Designing a minibinder for a DUF4160 protein

The target was a DUF4160 domain-containing protein from Pseudomonadota.

Target sequence: MLEPLEPKAGQPIPVGEDQSVDAAPFRVVMPTISMFYGIIVALMYEDNDRHHLPHFHVRYQDFKASIAIEDGRVLAGKFPPKQLKLVQAWVELHREDLFADWTLALNGEEPFRIAPLQ

Starting binder: GMTKEEAYKLMQEFAKENFGIELKDPFTPQEERLIEKAMKYSPRVVLKVFYYIMKKRLKKAKQ

In silico complex, binder last:
């Protein structure tokens, strides 16, 4: 496609490098750390820490939200009420694991998987 | 909260009890950053990050 141009000026993808292809085409920007009841939980590598609040991301069907680790509140996006309650219960059980994973991911280290809500 | 001295003592005790070793090698700058950030949260977060560091070091030692 636009390979001839060096910088890929038309690259629409937020992350990219190139490569002729990306050096890490399967490098996940937002690795999955847990999954339960159709909810996918993930953390973003090197997520912006300048605004300061540790958080993670959840997805359920077409819904997405960012969730604060400290108290489970929705920081951005929307999530159905029942699934949000499940996420919030899971946060209570694993808050310290989430802070550890946040610390790892923020510094480019691969976060570990956390036990699903059961 | 936790001071750096307290964190290092905690990690030393954890290493002895869970790996049977004394922590002798200094932390790399990246490892120090991880520990310092974890200290902002709790001693248990420090230990979870330290466990990650030790597992990563053990993996390299097996190569």
């Amino acid at each position: 496609m636009l390979e001839p141009l060096e910088p890929k000026a038309g690259q629409p993808i937020p992350v990219g490098e190139d490569q002729s292809v990306d050096a890490a085409p399967f490098r996940v920007v937002m690795p999955t750390i847990s999954m339960f009841y159709g909810i996918i939980v993930a953390l973003m590598y090197e997520d912006n820490d300048r605004h300061h609040l540790p958080h993670f991301h959840v997805r359920y069907q077409d819904f997405k939200a960012s969730i604060a680790i400290e108290d489970g509140r929705v920081l951005a996006g929307k999530f159905p009420p029942k699934q949000l309650k499940l996420v919030q219960a899971w946060v209570e059980l694993h808050r310290e694991d989430l802070f550890a994973d946040w610390t790892l991911a923020l510094n480019g280290e691969e976060p570990f998987r956390i036990a699903p809500l059961q | 909260g936790m001071t750096k001295e307290e964190a290092y003592k905690l990690m030393q005790e954890f290493a002895k009890e869970n790996f049977g070793i004394e922590l002798k090698d200094p932390f790399t700058p990246q490892e120090e950053r991880l520990i310092e950030k974890a200290m902002k949260y709790s001693p248990r977060v420090v230990l979870k990050v330290f466990y990650y560091i030790m597992k990563k070091r053990l993996k390299k030692a097996k190569q």

Every structure and outcome here was predicted by computer, and none was measured in an experiment.

The first step made Lys37→Arg/Tyr41→Thr/Lys48→Glu in the starting binder. Lys37 had touched target Asn107, Tyr41 had rested on target Phe99, and Lys48 had formed a salt bridge with target Asp97. Predicted affinity fell sharply, and no reliable complex emerged. Glutamate beside the target's acidic Glu96 and Asp97 may have been repelled. The starting binder remained the template, the best design so far and the base for the next step.

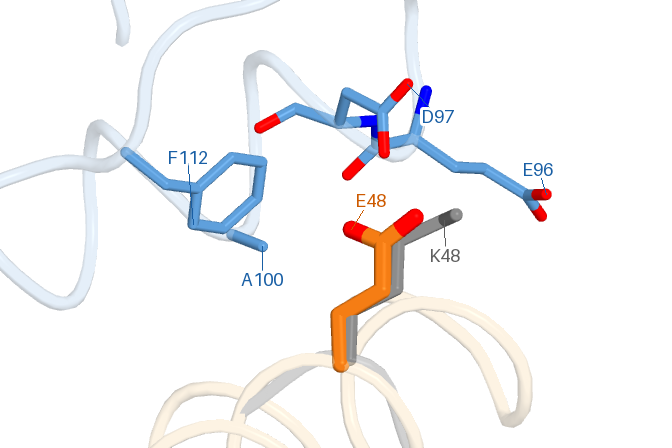
Lys48→Glu overlaid on the earlier pose, with the old side chain gray, the new one orange, and target Glu96, Asp97, Ala100 and Phe112 blue. These views use one predicted model apiece and draw its polar contacts as dashes; the text counts only contacts that most of the models share.

Step two tried Tyr41→Val/Val45→Asp/Val49→Thr, at binder positions that together covered target Glu96, Phe99, Ala100 and Thr103. The modelled interaction was badly undermined, leaving no dependable pose. Burying aspartate is costly, especially near another acid, so it was a plausible culprit.

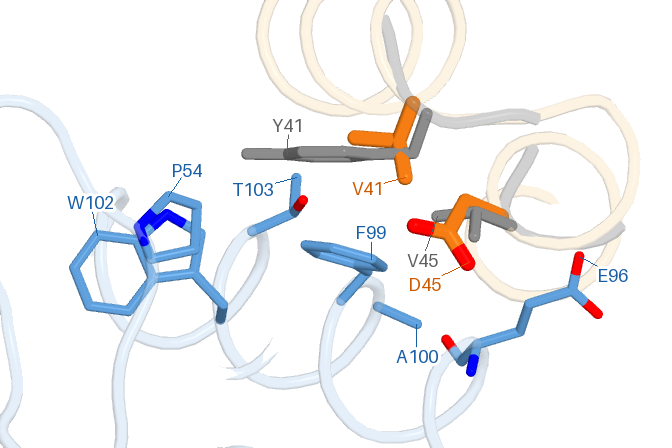
Val45→Asp/Tyr41→Val overlaid on the earlier pose, near target Glu96, Phe99 and Ala100.

Step three introduced Leu34→Met/Arg44→Lys/Tyr52→His. Leu34 had nestled among target Thr103, Leu104, Asn107 and Glu109, Arg44 had paired with target Glu96, and Tyr52 had met target Leu104 and Glu109. Binding was predicted to improve, and this became the template. Met34 kept the same neighbours, His52 preserved a hydrogen bond to target Glu109, and Lys44 touched target Glu96 without the salt bridge. Flexible methionine or compact histidine may have fitted better, but the contacts did not explain the gain.

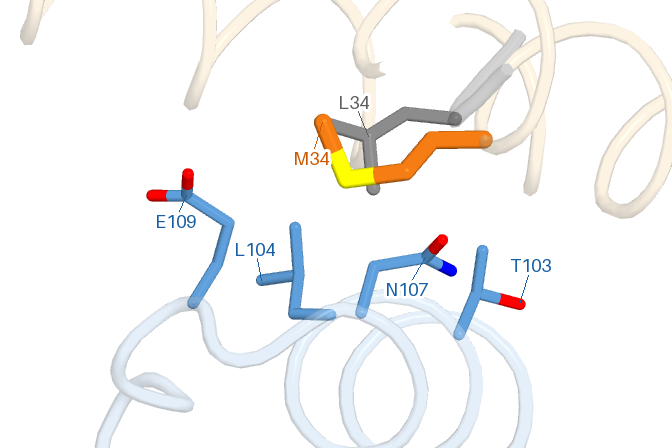
Leu34→Met among target Thr103, Leu104, Asn107 and Glu109.

Next came Arg33→Leu/Ser42→Asn/His52→Asn. Arg33 had only grazed target Asn107, while Ser42 and His52 had hydrogen-bonded to target Glu96 and Glu109, respectively. Computed binding dropped steeply, and the binder could not be placed with confidence. Disturbing two hydrogen bonds at once may have been too costly.

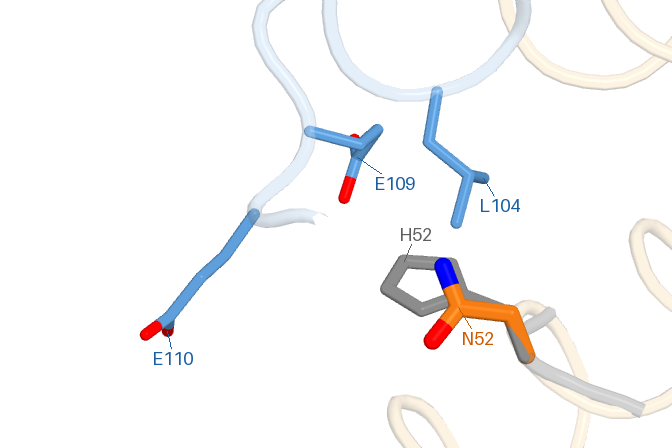
His52→Asn overlaid on the earlier pose, near target Leu104 and Glu109.

Step five was Arg33→Tyr/Ala38→Gln/Lys44→Gln. Arg33 and Ala38 had brushed target Asn107 and Thr103, and Lys44 had leaned on target Glu96. These substitutions greatly weakened predicted binding, with no convincing complex. Glutamine may have crowded the space at 38, while position 44 lost a positive charge beside an acid.

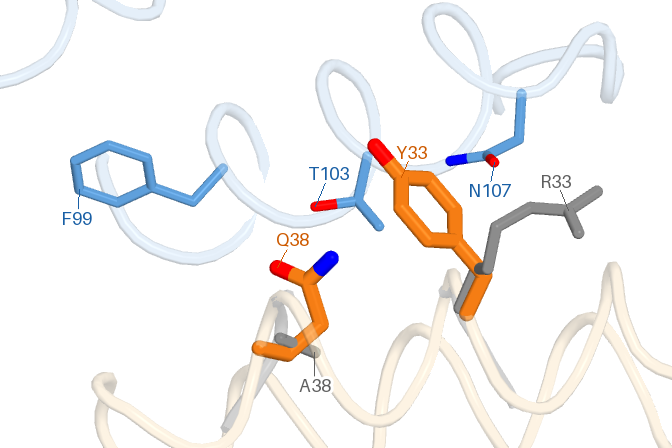
Ala38→Gln/Arg33→Tyr overlaid on the earlier pose, near target Phe99, Thr103 and Asn107.

In step six, Gln30→Met/Lys37→Leu replaced a glutamine hydrogen-bonded to target Glu109 and the Asn107 backbone, and a lysine lying against target Leu106. The variant was predicted to perform on par with the template, which was kept. Met30 touched target Glu109, and Leu37 met target Thr103. New packing perhaps offset the lost hydrogen bonds.

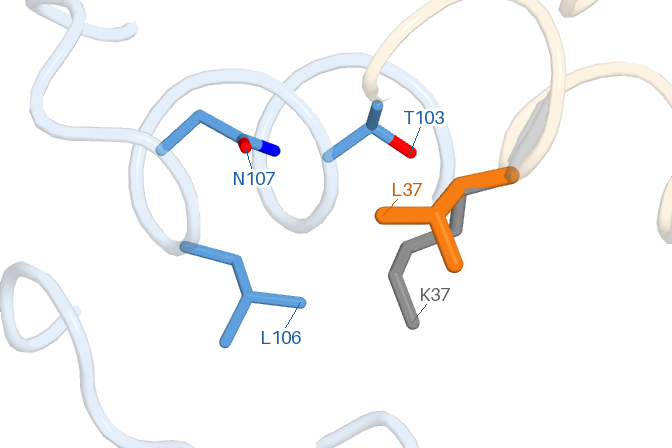
Lys37→Leu near target Thr103 and Leu106, with the old binder overlaid on the new pose.

Step seven made Met34→Ser/Val49→Ile/Lys56→Arg. Met34 had filled the space by target Leu104 and Asn107, Val49 had covered target Ala100 and Thr103, and Lys56 had paired with target Glu109. Predicted affinity went far down. Ser34 hydrogen-bonded to target Asn107 and Glu109, Ile49 also reached target Leu104, and Arg56 kept the salt bridge, but binder Gln30 and Ser42 lost their bonds to the target's glutamates. The new polar contacts probably could not replace methionine's packing.

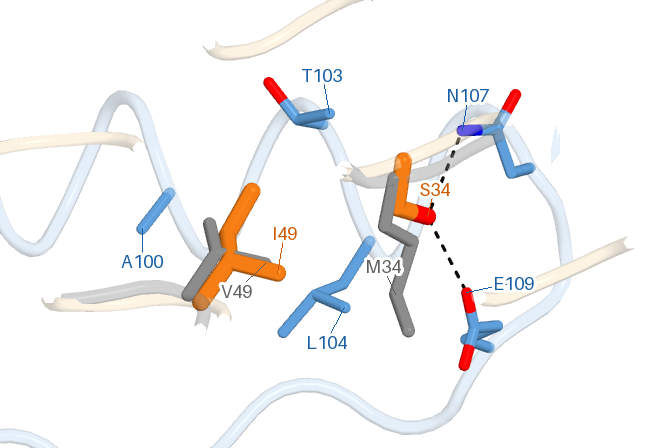
Met34→Ser/Val49→Ile near target Leu104, Asn107 and Glu109, with the old binder overlaid on the new pose.

Step eight, Val45→Trp/Val49→Lys, changed both binder valines facing target Ala100. The modelled interaction was severely undermined, and no trustworthy pose remained. A large ring and a long charged side chain likely did not fit where the helices ran close together.

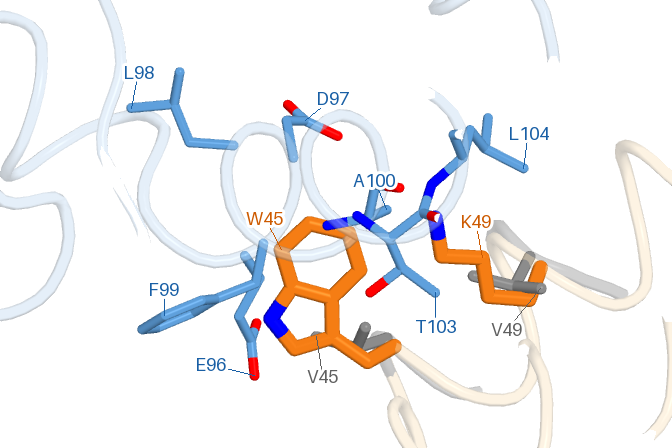
Val45→Trp/Val49→Lys overlaid on the earlier pose, near target Phe99, Ala100 and Thr103.

Step nine tried Gln30→Thr/Tyr41→Val/His52→Val. Gln30 and His52 had both hydrogen-bonded to target Glu109, and Tyr41 had lain against target Pro54 and Phe99. Binding was predicted to be strongly disfavoured, with the binder's placement uncertain. The shorter, branched replacements may have been unable to reach those partners.

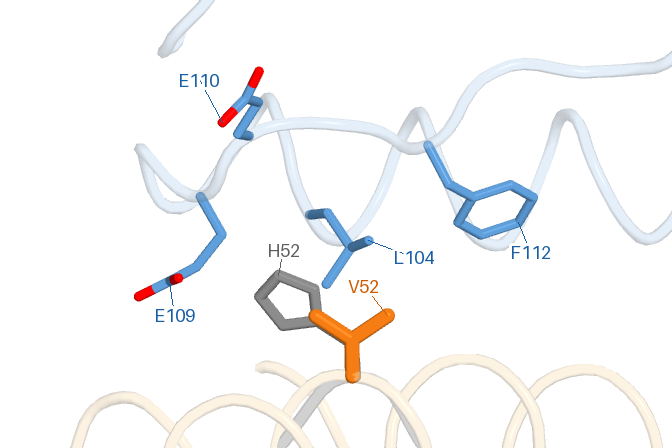
His52→Val overlaid on the earlier pose, near target Leu104 and Glu109.

Then came Gln30→Ala/Ala38→Ile/Val45→Ile. Gln30 had bonded to target Asn107 and Glu109, Ala38 had skimmed target Thr103, and Val45 had sat against target Glu96, Phe99 and Ala100. Computed binding plunged, leaving no reliable complex. Added bulk at 38 and 45 may have held the helices apart.

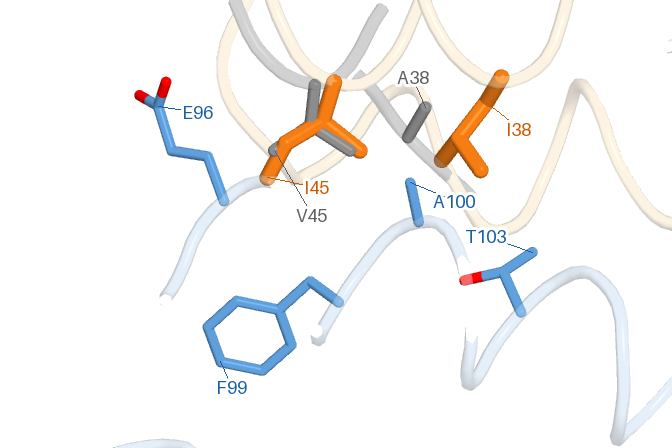
Val45→Ile/Ala38→Ile near target Glu96, Phe99, Ala100 and Thr103.

Step eleven was Gln30→Lys/Lys48→Leu. Gln30 had bonded to target Asn107 and Glu109, while Lys48 had lain across target Glu96 and Ala100 and paired with Asp97. The substitutions strengthened predicted binding, and both entered the template. Lys30 kept the bond to the target's Asn107 backbone and formed a salt bridge with its Glu109. Leu48 gave up the old salt bridge but reached target Phe112. Either the new charge pair or the hydrophobic contact could have driven the gain.

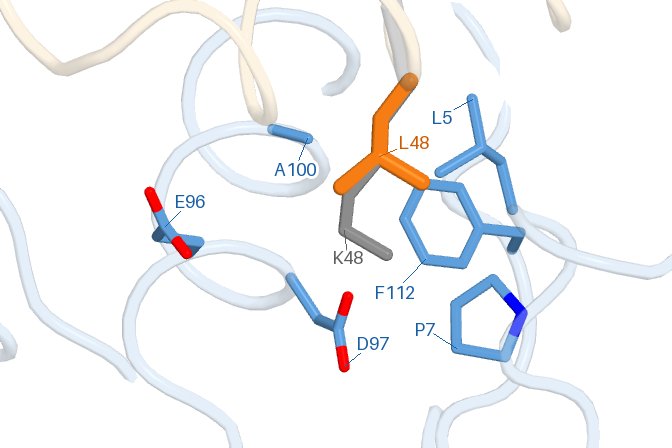
Lys48→Leu near target Asp97, Ala100 and Phe112, with the old binder overlaid on the new pose.

In step twelve, Val49→Thr/Lys56→Ile replaced the valine against target Ala100 and Thr103 and a lysine paired with target Glu109. The variant was predicted to perform far worse than the template. The pose shifted, Thr49 scarcely reached its neighbours, Ile56 could form no salt bridge, and Leu48 left target Phe112. Both the added polarity at 49 and the missing charge at 56 may have mattered.

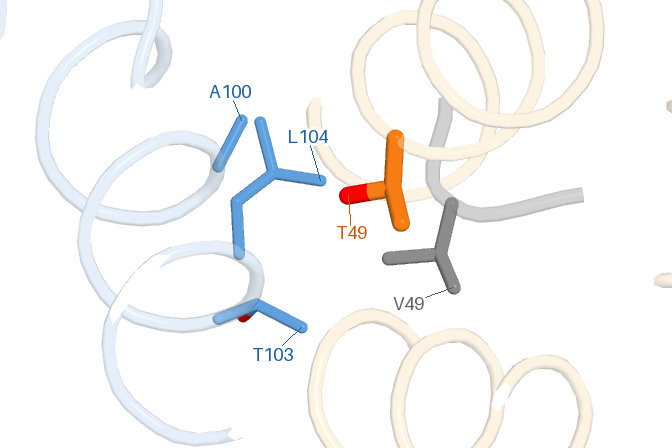
Val49→Thr near target Ala100, Thr103 and Leu104.

Step thirteen made Phe14→Glu/Met34→Phe/Lys55→Val. Phe14 had no lasting target contact, Met34 had sat by target Leu104 and Asn107, and Lys55 had formed a salt bridge with target Glu6. Predicted affinity fell sharply. Phe34 kept methionine's neighbours, but the salt bridge vanished and Lys30 lost hold of target Asn107. The ring may have displaced nearby side chains, and Glu14 may have unsettled the binder's own fold.

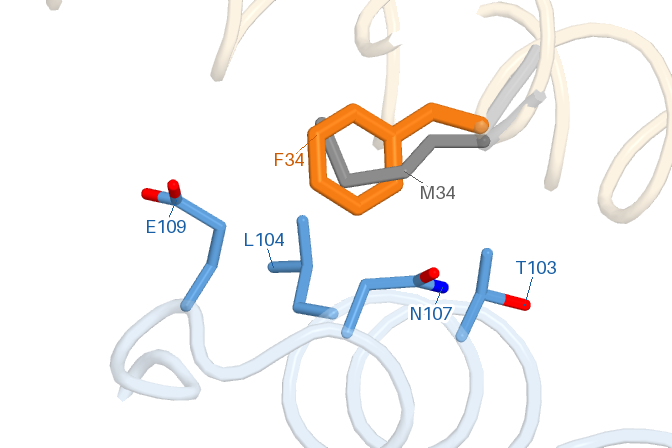
Met34→Phe among target Thr103, Leu104, Asn107 and Glu109.

Step fourteen tried Val45→Ile/Leu47→Ser. Val45 had touched target Glu96, Phe99 and Ala100, whereas Leu47 had no consistent target partner. The modelled interaction was heavily undermined. The contacts were unchanged and offered no explanation, though isoleucine might have fitted poorly or serine might have loosened the binder's internal packing.

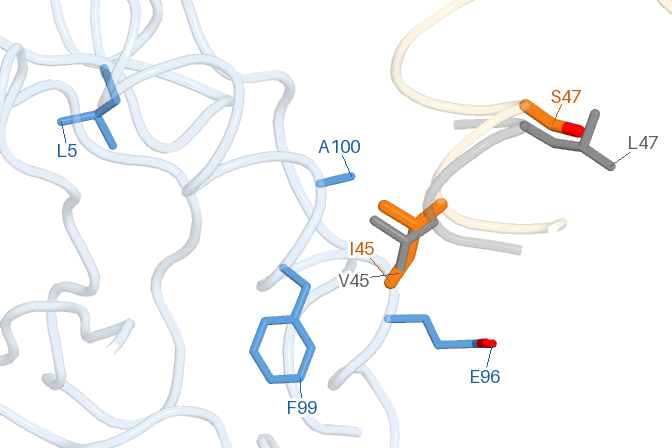
Val45→Ile/Leu47→Ser with target Glu96, Phe99 and Ala100.

Step fifteen introduced Phe14→Tyr/Lys37→Pro. Only Lys37 had steadily touched the target, at Thr103 and Leu106. Binding was predicted to be about the same, so the template stayed. The pose shifted, Pro37 made no lasting contact, and Lys56 settled against target Glu109. Proline usually strains helices, yet it was tolerated, and Lys37's contacts appeared dispensable.

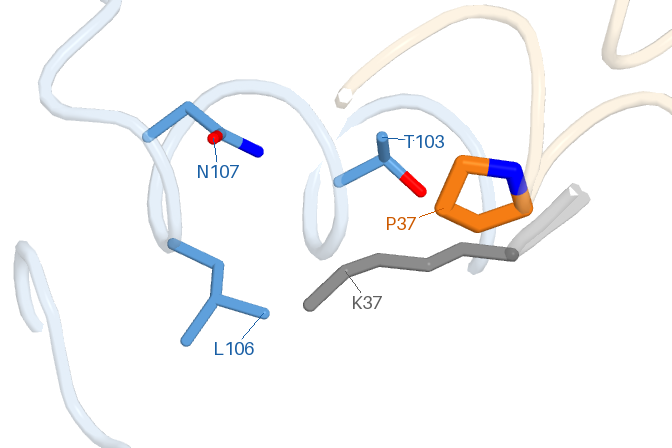
Lys37→Pro near target Thr103, Leu106 and Asn107.

Next was Val49→Ser/His52→Asn. Val49 had covered target Ala100 and Thr103, and His52 had engaged target Leu104 and Glu109. Computed binding dropped steeply, with no credible pose. Two smaller polar side chains probably left this largely nonpolar stretch of the target helix poorly covered.

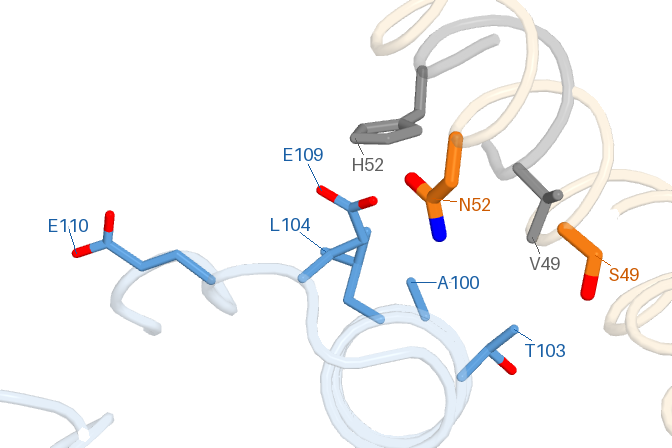
His52→Asn/Val49→Ser overlaid on the earlier pose, near target Ala100, Leu104 and Glu109.

Step seventeen was Leu47→Val/Leu48→Tyr. Leu47 lacked a steady target partner, while Leu48 had rested on target Asp97, Ala100 and Phe112. The pair greatly weakened predicted binding. Tyr48 kept those neighbours, reached target Ile13 and hydrogen-bonded to target Asp97, but the pose moved. The ring may have forced a poorer overall fit, or Val47 may have weakened the binder's helix.

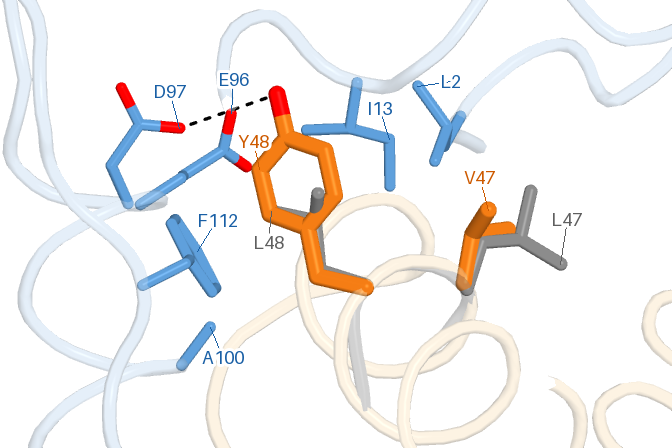
Leu48→Tyr/Leu47→Val near target Ile13, Asp97 and Phe112, with the old binder overlaid on the new pose.

In step eighteen, Lys37→Asn/Leu48→Val shortened the lysine touching target Thr103 and Leu106 and the leucine spanning target Asp97, Ala100 and Phe112. The variant was predicted to perform worse than the template. In a shifted pose, Asn37 made only glancing contacts and Val48 no longer reached target Asp97. Since position 37 had tolerated other changes, valine's shorter reach seemed the likelier cause.

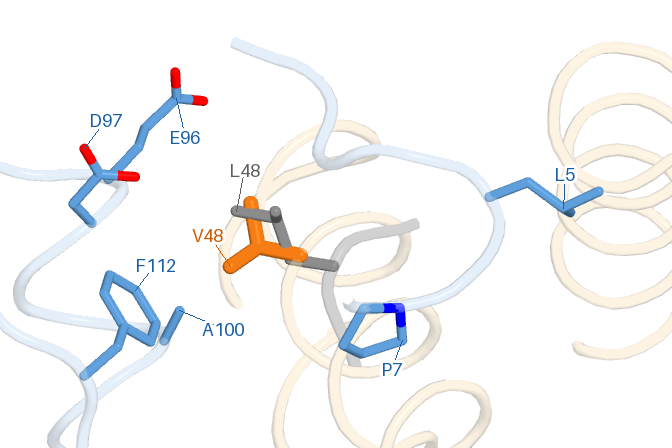
Leu48→Val near target Asp97, Ala100 and Phe112.

Step nineteen, Leu48→Trp/Lys56→Glu, changed the leucine beside target Asp97 and Phe112 and a lysine paired with target Glu109. Predicted affinity went far down. Trp48 touched target Ala100 and Phe112, Val49 lost target Ala100, and Glu56 brought a negative charge close to target Glu109. Repulsion and crowding probably both contributed.

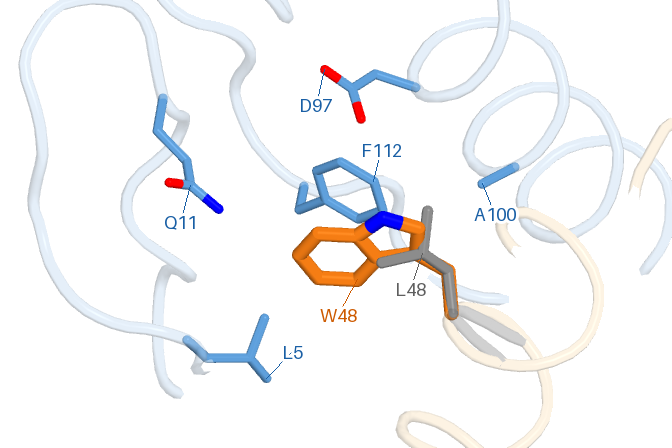
Leu48→Trp near target Asp97, Ala100 and Phe112, with the old binder overlaid on the new pose.

The best design overall came from step eleven and carried Gln30→Lys/Leu34→Met/Arg44→Lys/Lys48→Leu/Tyr52→His. It was predicted to bind better than the starting binder, with a confidently modelled interface.

Final binder: GMTKEEAYKLMQEFAKENFGIELKDPFTPKEERMIEKAMKYSPKVVLLVFYHIMKKRLKKAKQ

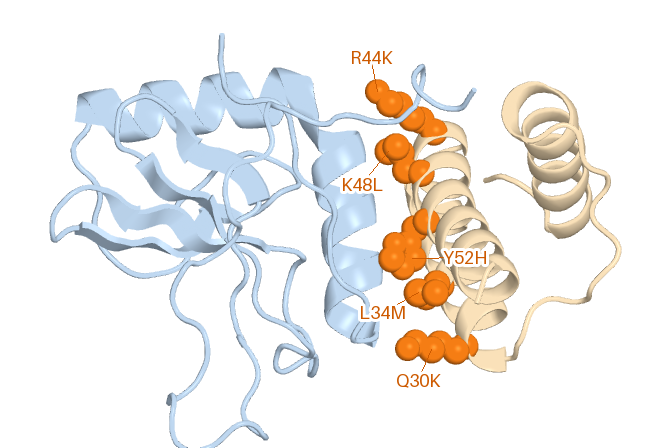
The final complex, with the target pale blue, the binder pale orange, and side chains that differ from the start as orange spheres.

The predictions favoured a binder that laid modestly sized hydrophobic side chains along the target helix from Glu96 to Asn107. On the binder, that meant methionine at 34, valines at 45 and 49, and leucine at 48 reaching target Phe112, with Tyr41 against target Phe99 and a small alanine at 38. Around this core, they favoured polar and positive partners for the target's acids: Lys30, His52 and Lys56 for target Glu109, Ser42 and Lys44 for target Glu96, and Lys55 for target Glu6. Binder position 37 seemed more forgiving.

The predictions argued against polar or bulky residues at 45 and 49, serine or phenylalanine at 34, large rings at 48, shrinking 41 or 52 to small side chains, and acids facing the target's acids. Because substitutions always came in groups, each of these preferences remained an inference.